The surface this binder covers is a patch of exposed aromatic rings, prolines and histidines, spread across loops, neighboring strands and a bit of helix. It belongs to a RelE/StbE-family mRNA interferase toxin from a type II toxin-antitoxin system in the Parcubacteria group.

Target sequence: MRFRTHPVFDKEYAKLRAGEKMRFKIRRELFLKEPFHPLLHTHPLQGKYDGYWSINVGGNLRALYKYETSDSIVFSKIGTHHELFGS

Starting antibody Fv: VH: QVQLVESGPEMRKPGESLKISCKTSGYTSTNKWIAWVRQLPGKGLQWMGIIYPDPSITRYHPSVQGHVTMSTDSSLTTAYLQWSSLKASDTGIYYCARNDLEDLRYLAFGSWGQGTLVTVSS VL: DIQLTQSPDSLAVSLGERATINCKSSQSLLYPDSGKNALAWYQHKSGQPPKLLFFWNSPPNSGVSDRFSGSGSGTDFTLTIDNLQAEDVALYYCQHSWNGLANFGQGTKLEIK

Computed backbone of the complex, before any changes:
Amino acid sequence: MRFRTHPVFDKEYAKLRAGEKMRFKIRRELFLKEPFHPLLHTHPLQGKYDGYWSINVGGNLRALYKYETSDSIVFSKIGTHHELFGS
Amino acid sequence: QVQLVESGPEMRKPGESLKISCKTSGYTSTNKWIAWVRQLPGKGLQWMGIIYPDPSITRYHPSVQGHVTMSTDSSLTTAYLQWSSLKASDTGIYYCARNDLEDLRYLAFGSWGQGTLVTVSS
Amino acid sequence: DIQLTQSPDSLAVSLGERATINCKSSQSLLYPDSGKNALAWYQHKSGQPPKLLFFWNSPPNSGVSDRFSGSGSGTDFTLTIDNLQAEDVALYYCQHSWNGLANFGQGTKLEIK
């Protein structure tokens, strides 16, 4: 699995605390090896984020991504569940 | 109701190609995981792999990785299982099945096709 | 890779009695965050597609008799069929889920004694 990041993701990522950045890096590596590992709770989104997928990156932090191909993805957003979904 | 209707029985010789189909119908979502499960003679059920139609995401059992290809049509209503070169050991019954669970950490197949008998002999 | 081992490979049980089938996993199937086990049970009768009986510790699927029940957690699971009927003659399989992959146990053949 290959990845890149969207400029919007990069802005949101830059605002994270160092611990949150570290958790994302660890979960990113898990995702690239085992994309449906239970800890990630990988799932497709609907409505506002139709065509996007979500992974859990620790606590309330979520990373949203889209597939470019079956083997490549773009991390598109990162934030708390509340920041992304309003709850 | 979701229904899965598979293509009819097939007879082939070793080395020949084959593509079998599984057509889904119903009024609900068409973009769900479709699994292929086979039963070889004298053996139990063997999970072969799973496809999420759009985006096309495939996961193969290691025993069939590189030997079969799973795909779907553009309407996401028909799943395919394809061999470029059949072996006599591919003789068996091939089922398609659908996972309707929303939590993708769990796979449980509640809807099944009737099965396709594939016979490969010289 | 997660291995499922069923026992026994076959059993014969008298009509009206209880059948018990065990499934053991090489690693825990309990997901701590949900409290649910990634395990399902299937019935496979000759000439028919497999039928999902139930998954996790949920009630039997729609169209499954109350006579079927599942128990266990982690690595050890049991399918129980009470008041055995002739239509229960079948092969029975447990199935796990992990990382978008699934595997079946080797199956258990249930016959009338």
């Amino acid at each position: 699995m290959r990845f890149r990041t969207h400029p919007v993701f990069d802005k949101e990522y830059a605002k994270l605390r160092a611990g949150e950045k570290m958790r994302f890096k660890i979960r990113r590596e898990l995702f690239l090896k085992e994309p449906f590992h239970p800890l990630l709770h990988t799932h497709p989104l609907q409505g506002k984020y139709d065509g996007y997928w979500s992974i859990n990156v620790g606590g309330n932090l979520r990373a949203l991504y889209k597939y470019e191909t079956s083997d490549s993805i773009v991390f598109s957003k990162i934030g708390t569940h509340h920041e992304l979904f309003g709850s | 109701q979701v229904q899965l209707v598979e293509s009819g029985p097939e007879m082939r010789k070793p080395g020949e190609s084959l593509k079998i189909s599984c057509k889904t119908s119903g009024y609900t979502s068409t973009n769900k995981w479709i699994a292929w499960v086979r039963q070889l003679p004298g053996k139990g059920l063997q999970w072969m792999g799973i496809i999420y139609p759009d985006p096309s995401i495939t996961r193969y059992h290691p025993s069939v990785q590189g030997h079969v290809t799973m795909s779907t049509d553009s309407s996401l209503t028909t799943a395919y299982l394809q061999w470029s070169s059949l072996k006599a050991s591919d003789t068996g019954i091939y089922y398609c099945a659908r996972n309707d669970l929303e939590d993708l950490r769990y796979l449980a197949f509640g809807s099944w096709g009737q099965g396709t008998l594939v016979t490969v002999s010289s | 890779d997660i291995q499922l081992t069923q026992s026994p490979d076959s059993l014969a049980v008298s009509l009206g009695e209880r059948a018990t089938i065990n499934c053991k996993s090489s690693q825990s199937l309990l997901y701590p965050d949900s409290g649910k086990n990634a395990l399902a049970w299937y019935q496979h009768k000759s000439g028919q597609p497999p039928k999902l009986l139930f998954f996790w510790n949920s009630p039997p699927n729609s169209g499954v008799s109350d006579r079927f029940s599942g128990s266990g957690s982690g690595t050890d699971f049991t399918l129980t069929i009470d008041n055995l009927q002739a239509e229960d003659v079948a092969l029975y399989y447990c199935q796990h889920s992990w990382n978008g992959l699934a595997n079946f146990g080797q199956g258990t053949k249930l016959e009338i004694k």

All structures and binding effects here are computed rather than measured, and they may be mistaken. Each chain is numbered sequentially. Binder residues are marked heavy or light, and unmarked residues are the target's.

At the outset, heavy W33, Y52, P55 and I57 cover the target's F36, P44, W53 and Y67. The heavy CDR3 reaches P38, H41 and P44, while the light chain gathers around F36 and P38. Each mutant is made from, and compared with, the best design so far: the incumbent.

## Mutant 1: two heavy loops

Heavy R59Y/D103G underperforms in silico. The arginine only grazed P35 and F36, and the aspartate only grazed H41. The mutant has no reliable docking position, which such faint contacts do little to explain.

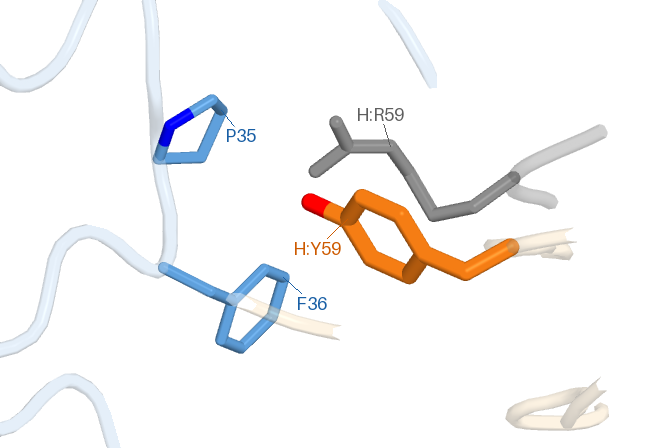
Heavy R59Y near P35 and F36, with the old side chain gray, the new one orange and target residues blue. Only one of the repeated predictions is pictured each time, with dashes for its possible hydrogen bonds; a bond that most other predictions lack is treated as absent in the text.

## Mutant 2: smaller side chains

Heavy D103G/L104D with light W98G performs about the same in silico. Heavy 104 gives up packing on P44, light 98 leaves P38, and the heavy glycine merely brushes Q46. A new salt bridge from light D33 to R62 may compensate, although heavy R105 also approaches that positive charge. The incumbent stays.

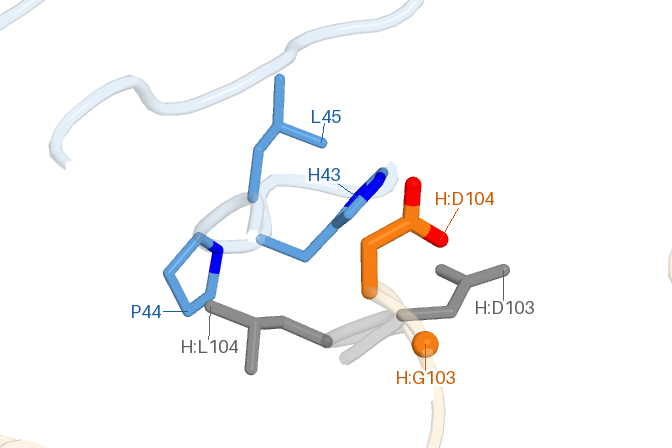
Heavy L104D/D103G near H43, P44 and L45, with the old binder laid onto the new pose.

## Mutant 3: both CDR3 loops

For heavy R105N with light G100D, the predicted effect is strongly negative. The arginine lay against P38 and H41, and the glycine just touched F36. No dependable pose remains. Asparagine may be too short, or aspartate unwelcome beside a phenyl ring.

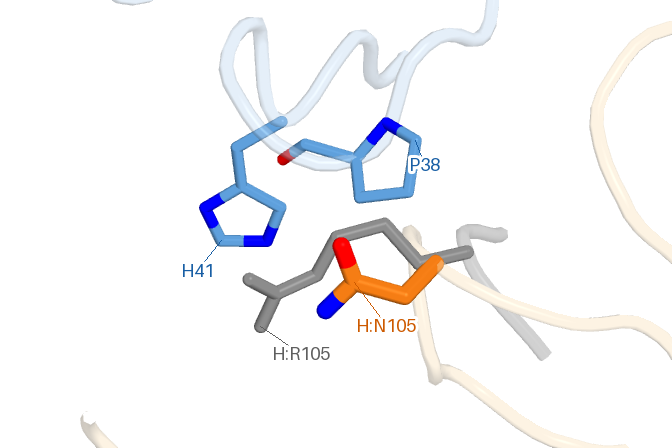
Heavy R105N near P38 and H41, with the mutant laid onto the earlier pose.

## Mutant 4: heavy CDR1 and CDR2

Heavy T30R/I57L is more likely to bind, by the model, and becomes the incumbent. Heavy 30 has no lasting target contact either way. Heavy 57 keeps Y67 but trades F36 for W53 and S70. Leucine branches farther from the backbone and may fit these strand residues better, though the substitutions are not tested separately.

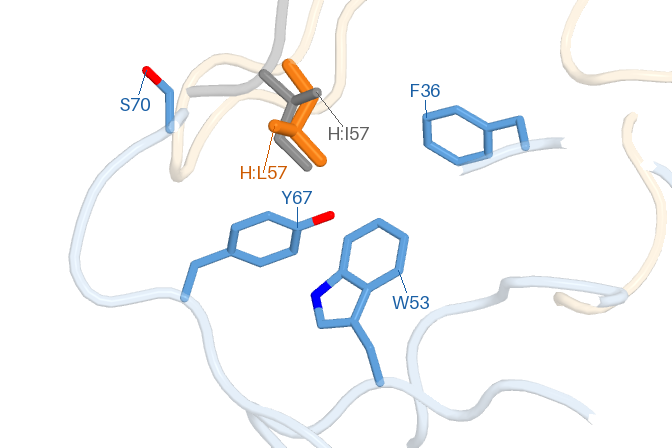
Heavy I57L among F36, W53, Y67 and S70.

## Mutant 5: a tyrosine on each chain

Heavy Y52Q with light Y31H underperforms badly in silico. The heavy tyrosine rested on P44 and W53, the light one on P38 and H41, and the model now cannot settle on a pose. Broad aromatic faces suit proline rings, and smaller, more polar replacements probably cover them poorly.

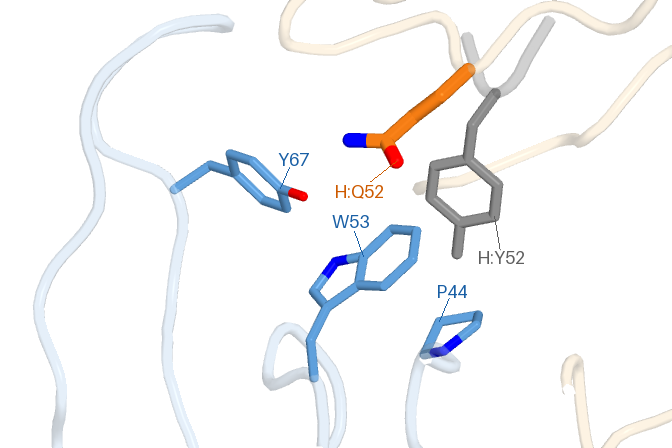
Heavy Y52Q near P44, W53 and Y67, with the mutant laid onto the earlier pose.

## Mutant 6: an isomer and an acid

The predicted effect of heavy L104I with light N99D is negative. The pose shifts, taking heavy 104 from P44 and Q46 to F36. Light 99 keeps its hydrogen bond to the H37 backbone and adds one to that of F36, but leaves P38 and sits near E34, where like charges may repel. Light Y31 also loses H41, and heavy R105 loses H43.

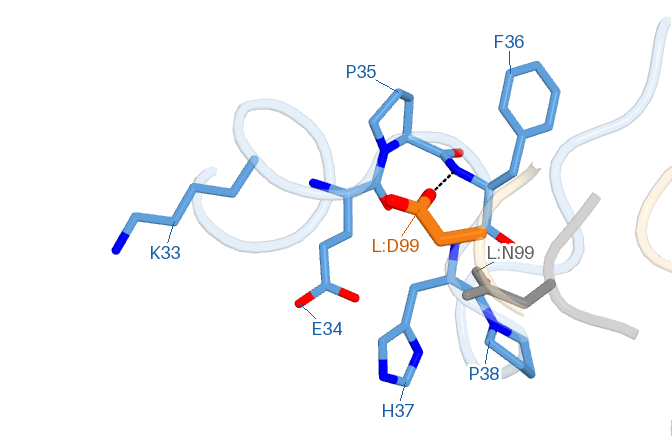
Light N99D beside E34, F36, H37 and P38.

## Mutant 7: rings in the CDR3 loops

By the model, heavy R105H with light N99W is less likely to bind. The histidine packs on and hydrogen-bonds to H43, but lacks arginine's contact with H41. The tryptophan lies on F36, giving up P38 and the bond to the H37 backbone. The new contacts apparently do not repay the losses.

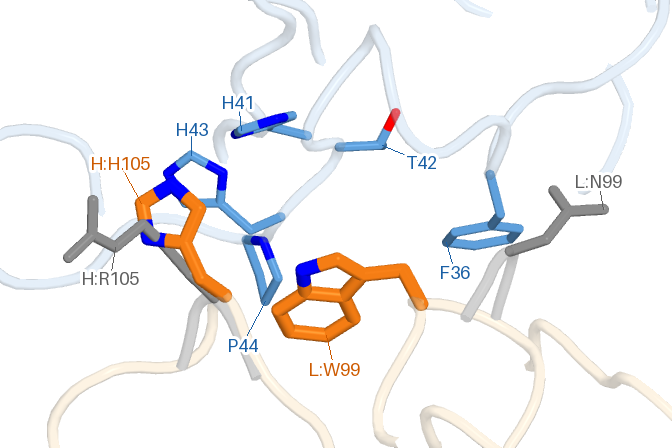
Light N99W and heavy R105H near F36, H41 and H43, with the old binder laid onto the new pose.

## Mutant 8: heavy 57 and 106

Heavy L57I/Y106S has an essentially neutral predicted effect, so the incumbent stands. Isoleucine holds W53 and Y67 while exchanging S70 for F36, and serine drops the tyrosine's contact with H41. Unless the effects cancel, either isomer serves at heavy 57 and the tyrosine is dispensable here.

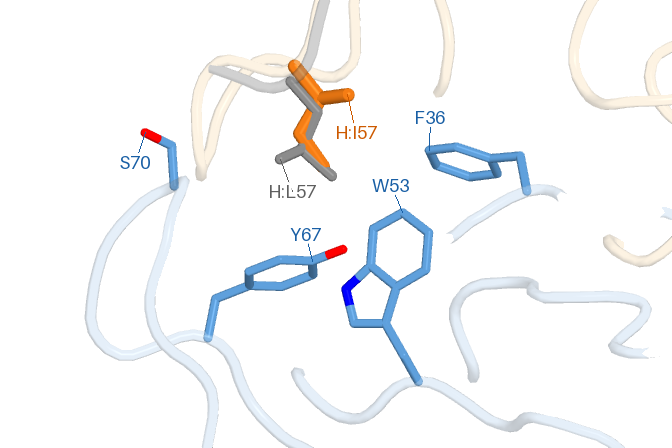
Heavy L57I among F36, W53, Y67 and S70.

## Mutant 9: within heavy CDR2

Heavy Y52K/P55I is far less likely to bind, by the model, and has no convincing pose. The tyrosine covered P44 and W53, and the proline met Y67 and S70. Lysine would bring charge to a largely nonpolar spot, while losing proline may loosen the loop.

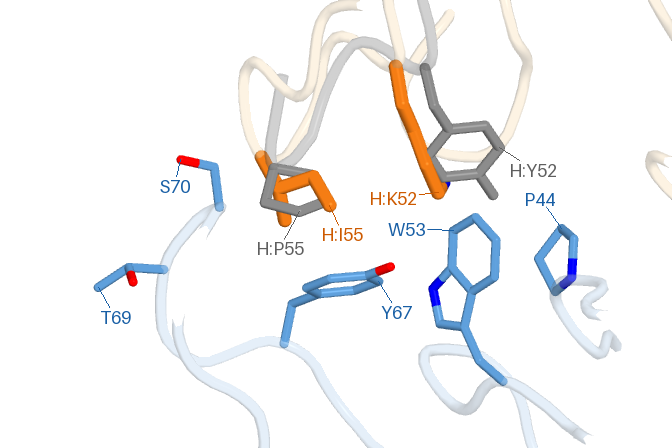
Heavy P55I/Y52K near P44, W53, Y67 and S70.

## Mutant 10: within light CDR3

Light W98Y/G100M outperforms in silico and is carried forward. Tyrosine preserves the ring contact with P38. Methionine packs against F36, which glycine hardly reached. A flexible, nonpolar side chain suits an exposed phenyl ring, so this is a plausible source of the gain.

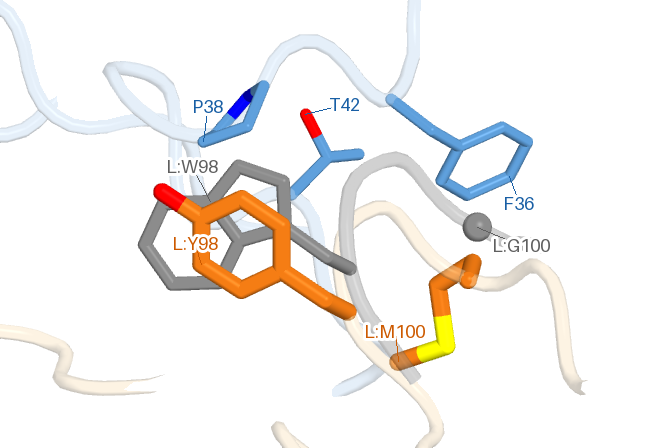
Light W98Y/G100M beside F36 and P38.

## Mutant 11: polar side chains on both chains

With heavy L104N and light S34D/L101R, the predicted effect is positive, and all three substitutions join the incumbent. Asparagine still packs on P44, and its polar amide accompanies a new hydrogen bond to that residue's backbone. Light D34 just reaches H41, light 101 stays off the target, and heavy L57 moves from S70 to F36. The hydrogen bond may help, but nothing isolates it.

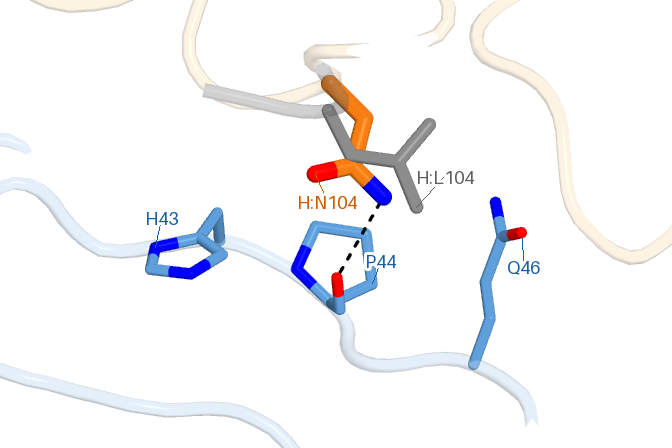
Heavy L104N beside H43, P44 and Q46.

## Mutant 12: around F36 and P38

Heavy R59Q with light Y31L/Y98E underperforms by a wide margin in silico. Glutamine keeps arginine's packing on F36, but both light positions come away from P38. Light 31 also leaves H41, as do heavy R105 and Y106, and light D33 loses its hydrogen bond there. The tyrosines seem to brace this whole side of the interface.

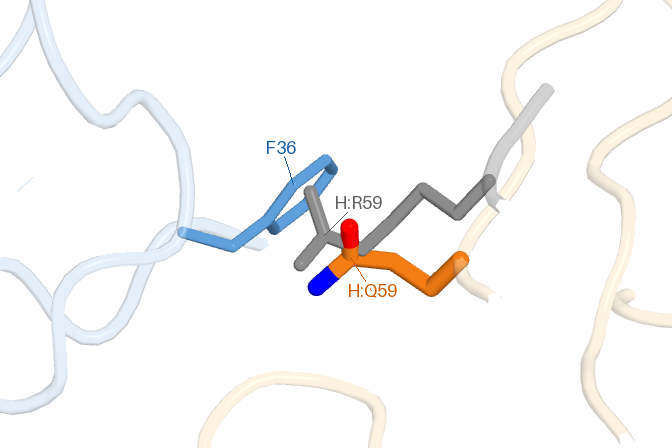
Heavy R59Q next to F36.

## Mutant 13: charges in heavy CDR3

Heavy N99D/L101R outperforms the incumbent in silico and replaces it. Neither position holds a target contact before or after. Nearby, backbone hydrogen bonds appear between heavy E102 and Q46 and between heavy R105 and H41, while the bond from heavy N104 to P44 disappears. The benefit may be indirect, through the loop's shape.

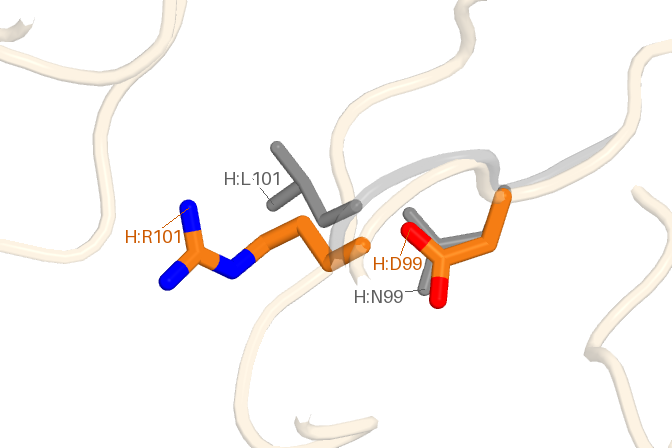
Heavy N99D/L101R, with no target residue close enough to draw.

## Mutant 14: heavy CDR1 and light CDR3

The predicted effect is sharply negative for heavy W33L with light N99T. Tryptophan spanned F36 and W53, whereas leucine only skims P44. Threonine keeps asparagine's packing on P38, so the missing indole is the likelier cause. New hydrogen bonds to Q46 from heavy K32 and R101 do not rescue the mutant.

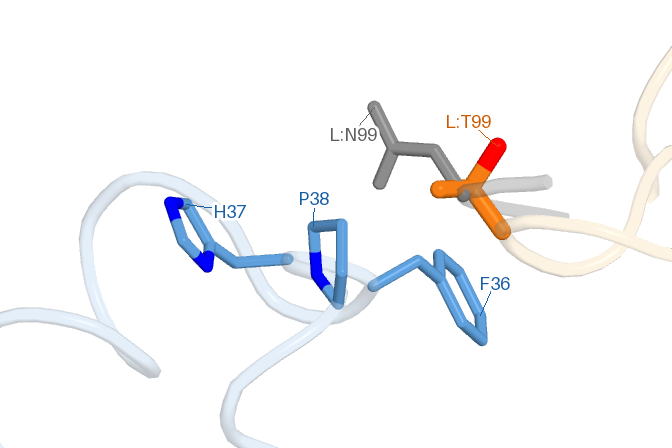
Light N99T beside F36, H37 and P38.

## Mutant 15: neighbors in heavy CDR3

Heavy R105G/Y106I is much less likely to bind, by the model. Glycine retains the backbone hydrogen bond to H41 but has no side chain to lay on H41 and H43. Isoleucine scarcely reaches H41, light D33 moves from there to G58 and G59, and heavy N104 leaves P44. Since heavy 106 tolerated serine earlier, suspicion falls mainly on the lost arginine.

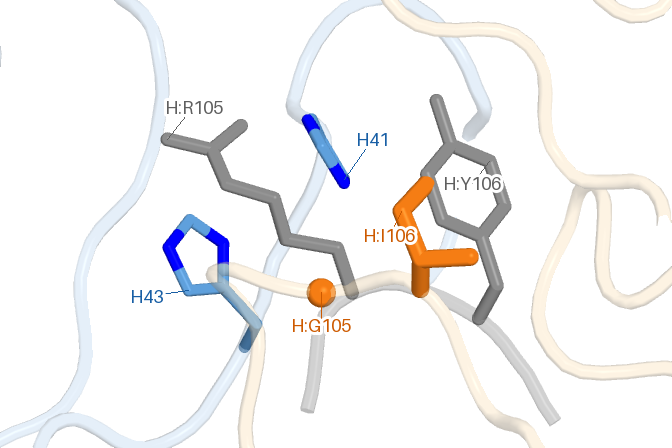
Heavy R105G/Y106I beside H41 and H43.

## Mutant 16: a branched chain and a hydroxyl

In silico, heavy R105I with light N99S underperforms. Isoleucine packs on both histidines but loses the backbone bond to H41, and the shorter serine only brushes P38. The bond from heavy E102 to Q46 goes too, suggesting that the heavy loop sits less well.

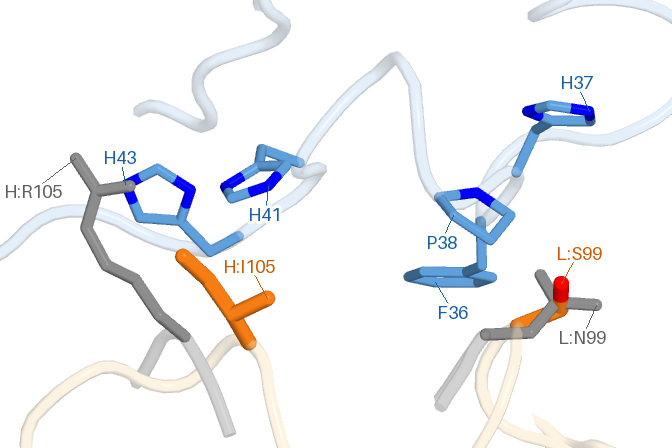
Heavy R105I and light N99S near P38, H41 and H43.

## Mutant 17: aliphatic side chains

Heavy N104L/R105L with light M100V has a negative predicted effect. Yet heavy L104 packs on P44 and adds Q46, heavy L105 keeps the arginine's contacts with H41 and H43, and valine still meets F36. The contacts leave this result unexplained.

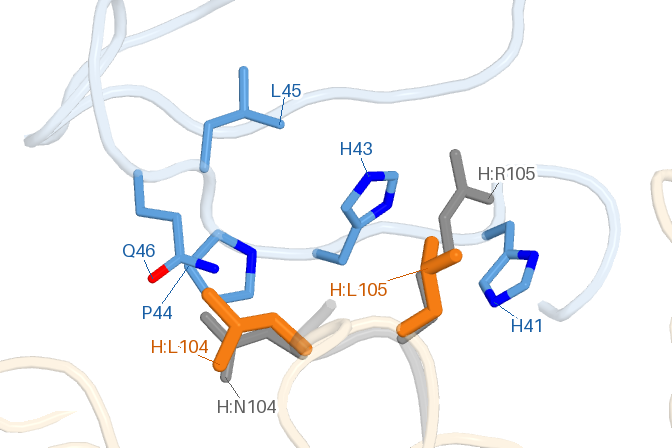
Heavy R105L/N104L near H41, H43, P44 and Q46.

## Mutant 18: aromatics on the heavy chain

By the model, heavy L57Y/R105H is far less likely to bind. Leucine nestled against W53, Y67 and S70, and arginine against H41 and H43; now no trustworthy pose emerges. Histidine at heavy 105 did allow a pose earlier, so crowding by the tyrosine may add to the damage.

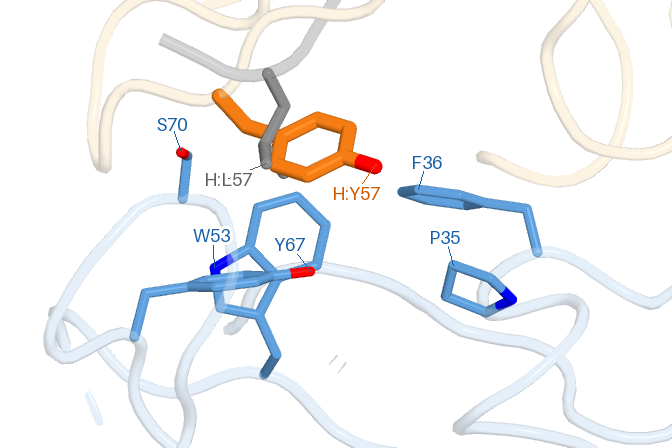
Heavy L57Y near F36, W53, Y67 and S70.

## What the predictions favor

The best design is mutant 13, carrying heavy T30R/I57L/N99D/L101R/L104N and light S34D/W98Y/G100M/L101R. It far outperforms the starting antibody in silico, and its interface is modelled with confidence.

Final sequence: VH: QVQLVESGPEMRKPGESLKISCKTSGYTSRNKWIAWVRQLPGKGLQWMGIIYPDPSLTRYHPSVQGHVTMSTDSSLTTAYLQWSSLKASDTGIYYCARDDREDNRYLAFGSWGQGTLVTVSS VL: DIQLTQSPDSLAVSLGERATINCKSSQSLLYPDDGKNALAWYQHKSGQPPKLLFFWNSPPNSGVSDRFSGSGSGTDFTLTIDNLQAEDVALYYCQHSYNMRANFGQGTKLEIK

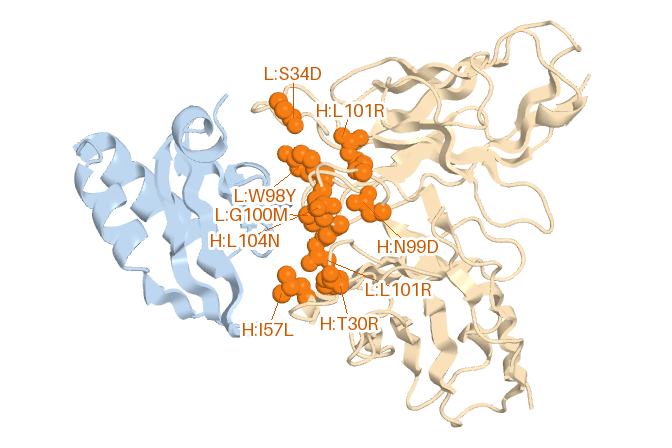
The final complex, with the target pale blue, the binder pale orange and side chains that differ from the start as orange spheres.

Because substitutions always came in groups, the preferences at single positions are inferences. The predictions favor rings against the target's rings: tryptophan at heavy 33 across F36 and W53, tyrosine at heavy 52 on P44 and W53, and tyrosines at light 31 and 98 on P38. Near Y67 they favor compact nonpolar side chains, proline at heavy 55 and leucine or isoleucine at heavy 57. Methionine at light 100 adds cover for F36.

Around H41, H43 and P44, they favor packing mixed with polarity: arginine at heavy 105, asparagine at heavy 104, light D33 hydrogen-bonding to H41 and N56, and a heavy CDR3 shaped for backbone bonds to H41 and Q46. Asparagine at light 99 remains the preferred neighbor for P38.

The changes to avoid, by these predictions, are stripping the rings from heavy 33, heavy 52 or light 31, putting a bulky ring at heavy 57, placing acids in light CDR3 near E34, F36 and P38, and replacing heavy R105, since every mutant without it underperforms in silico.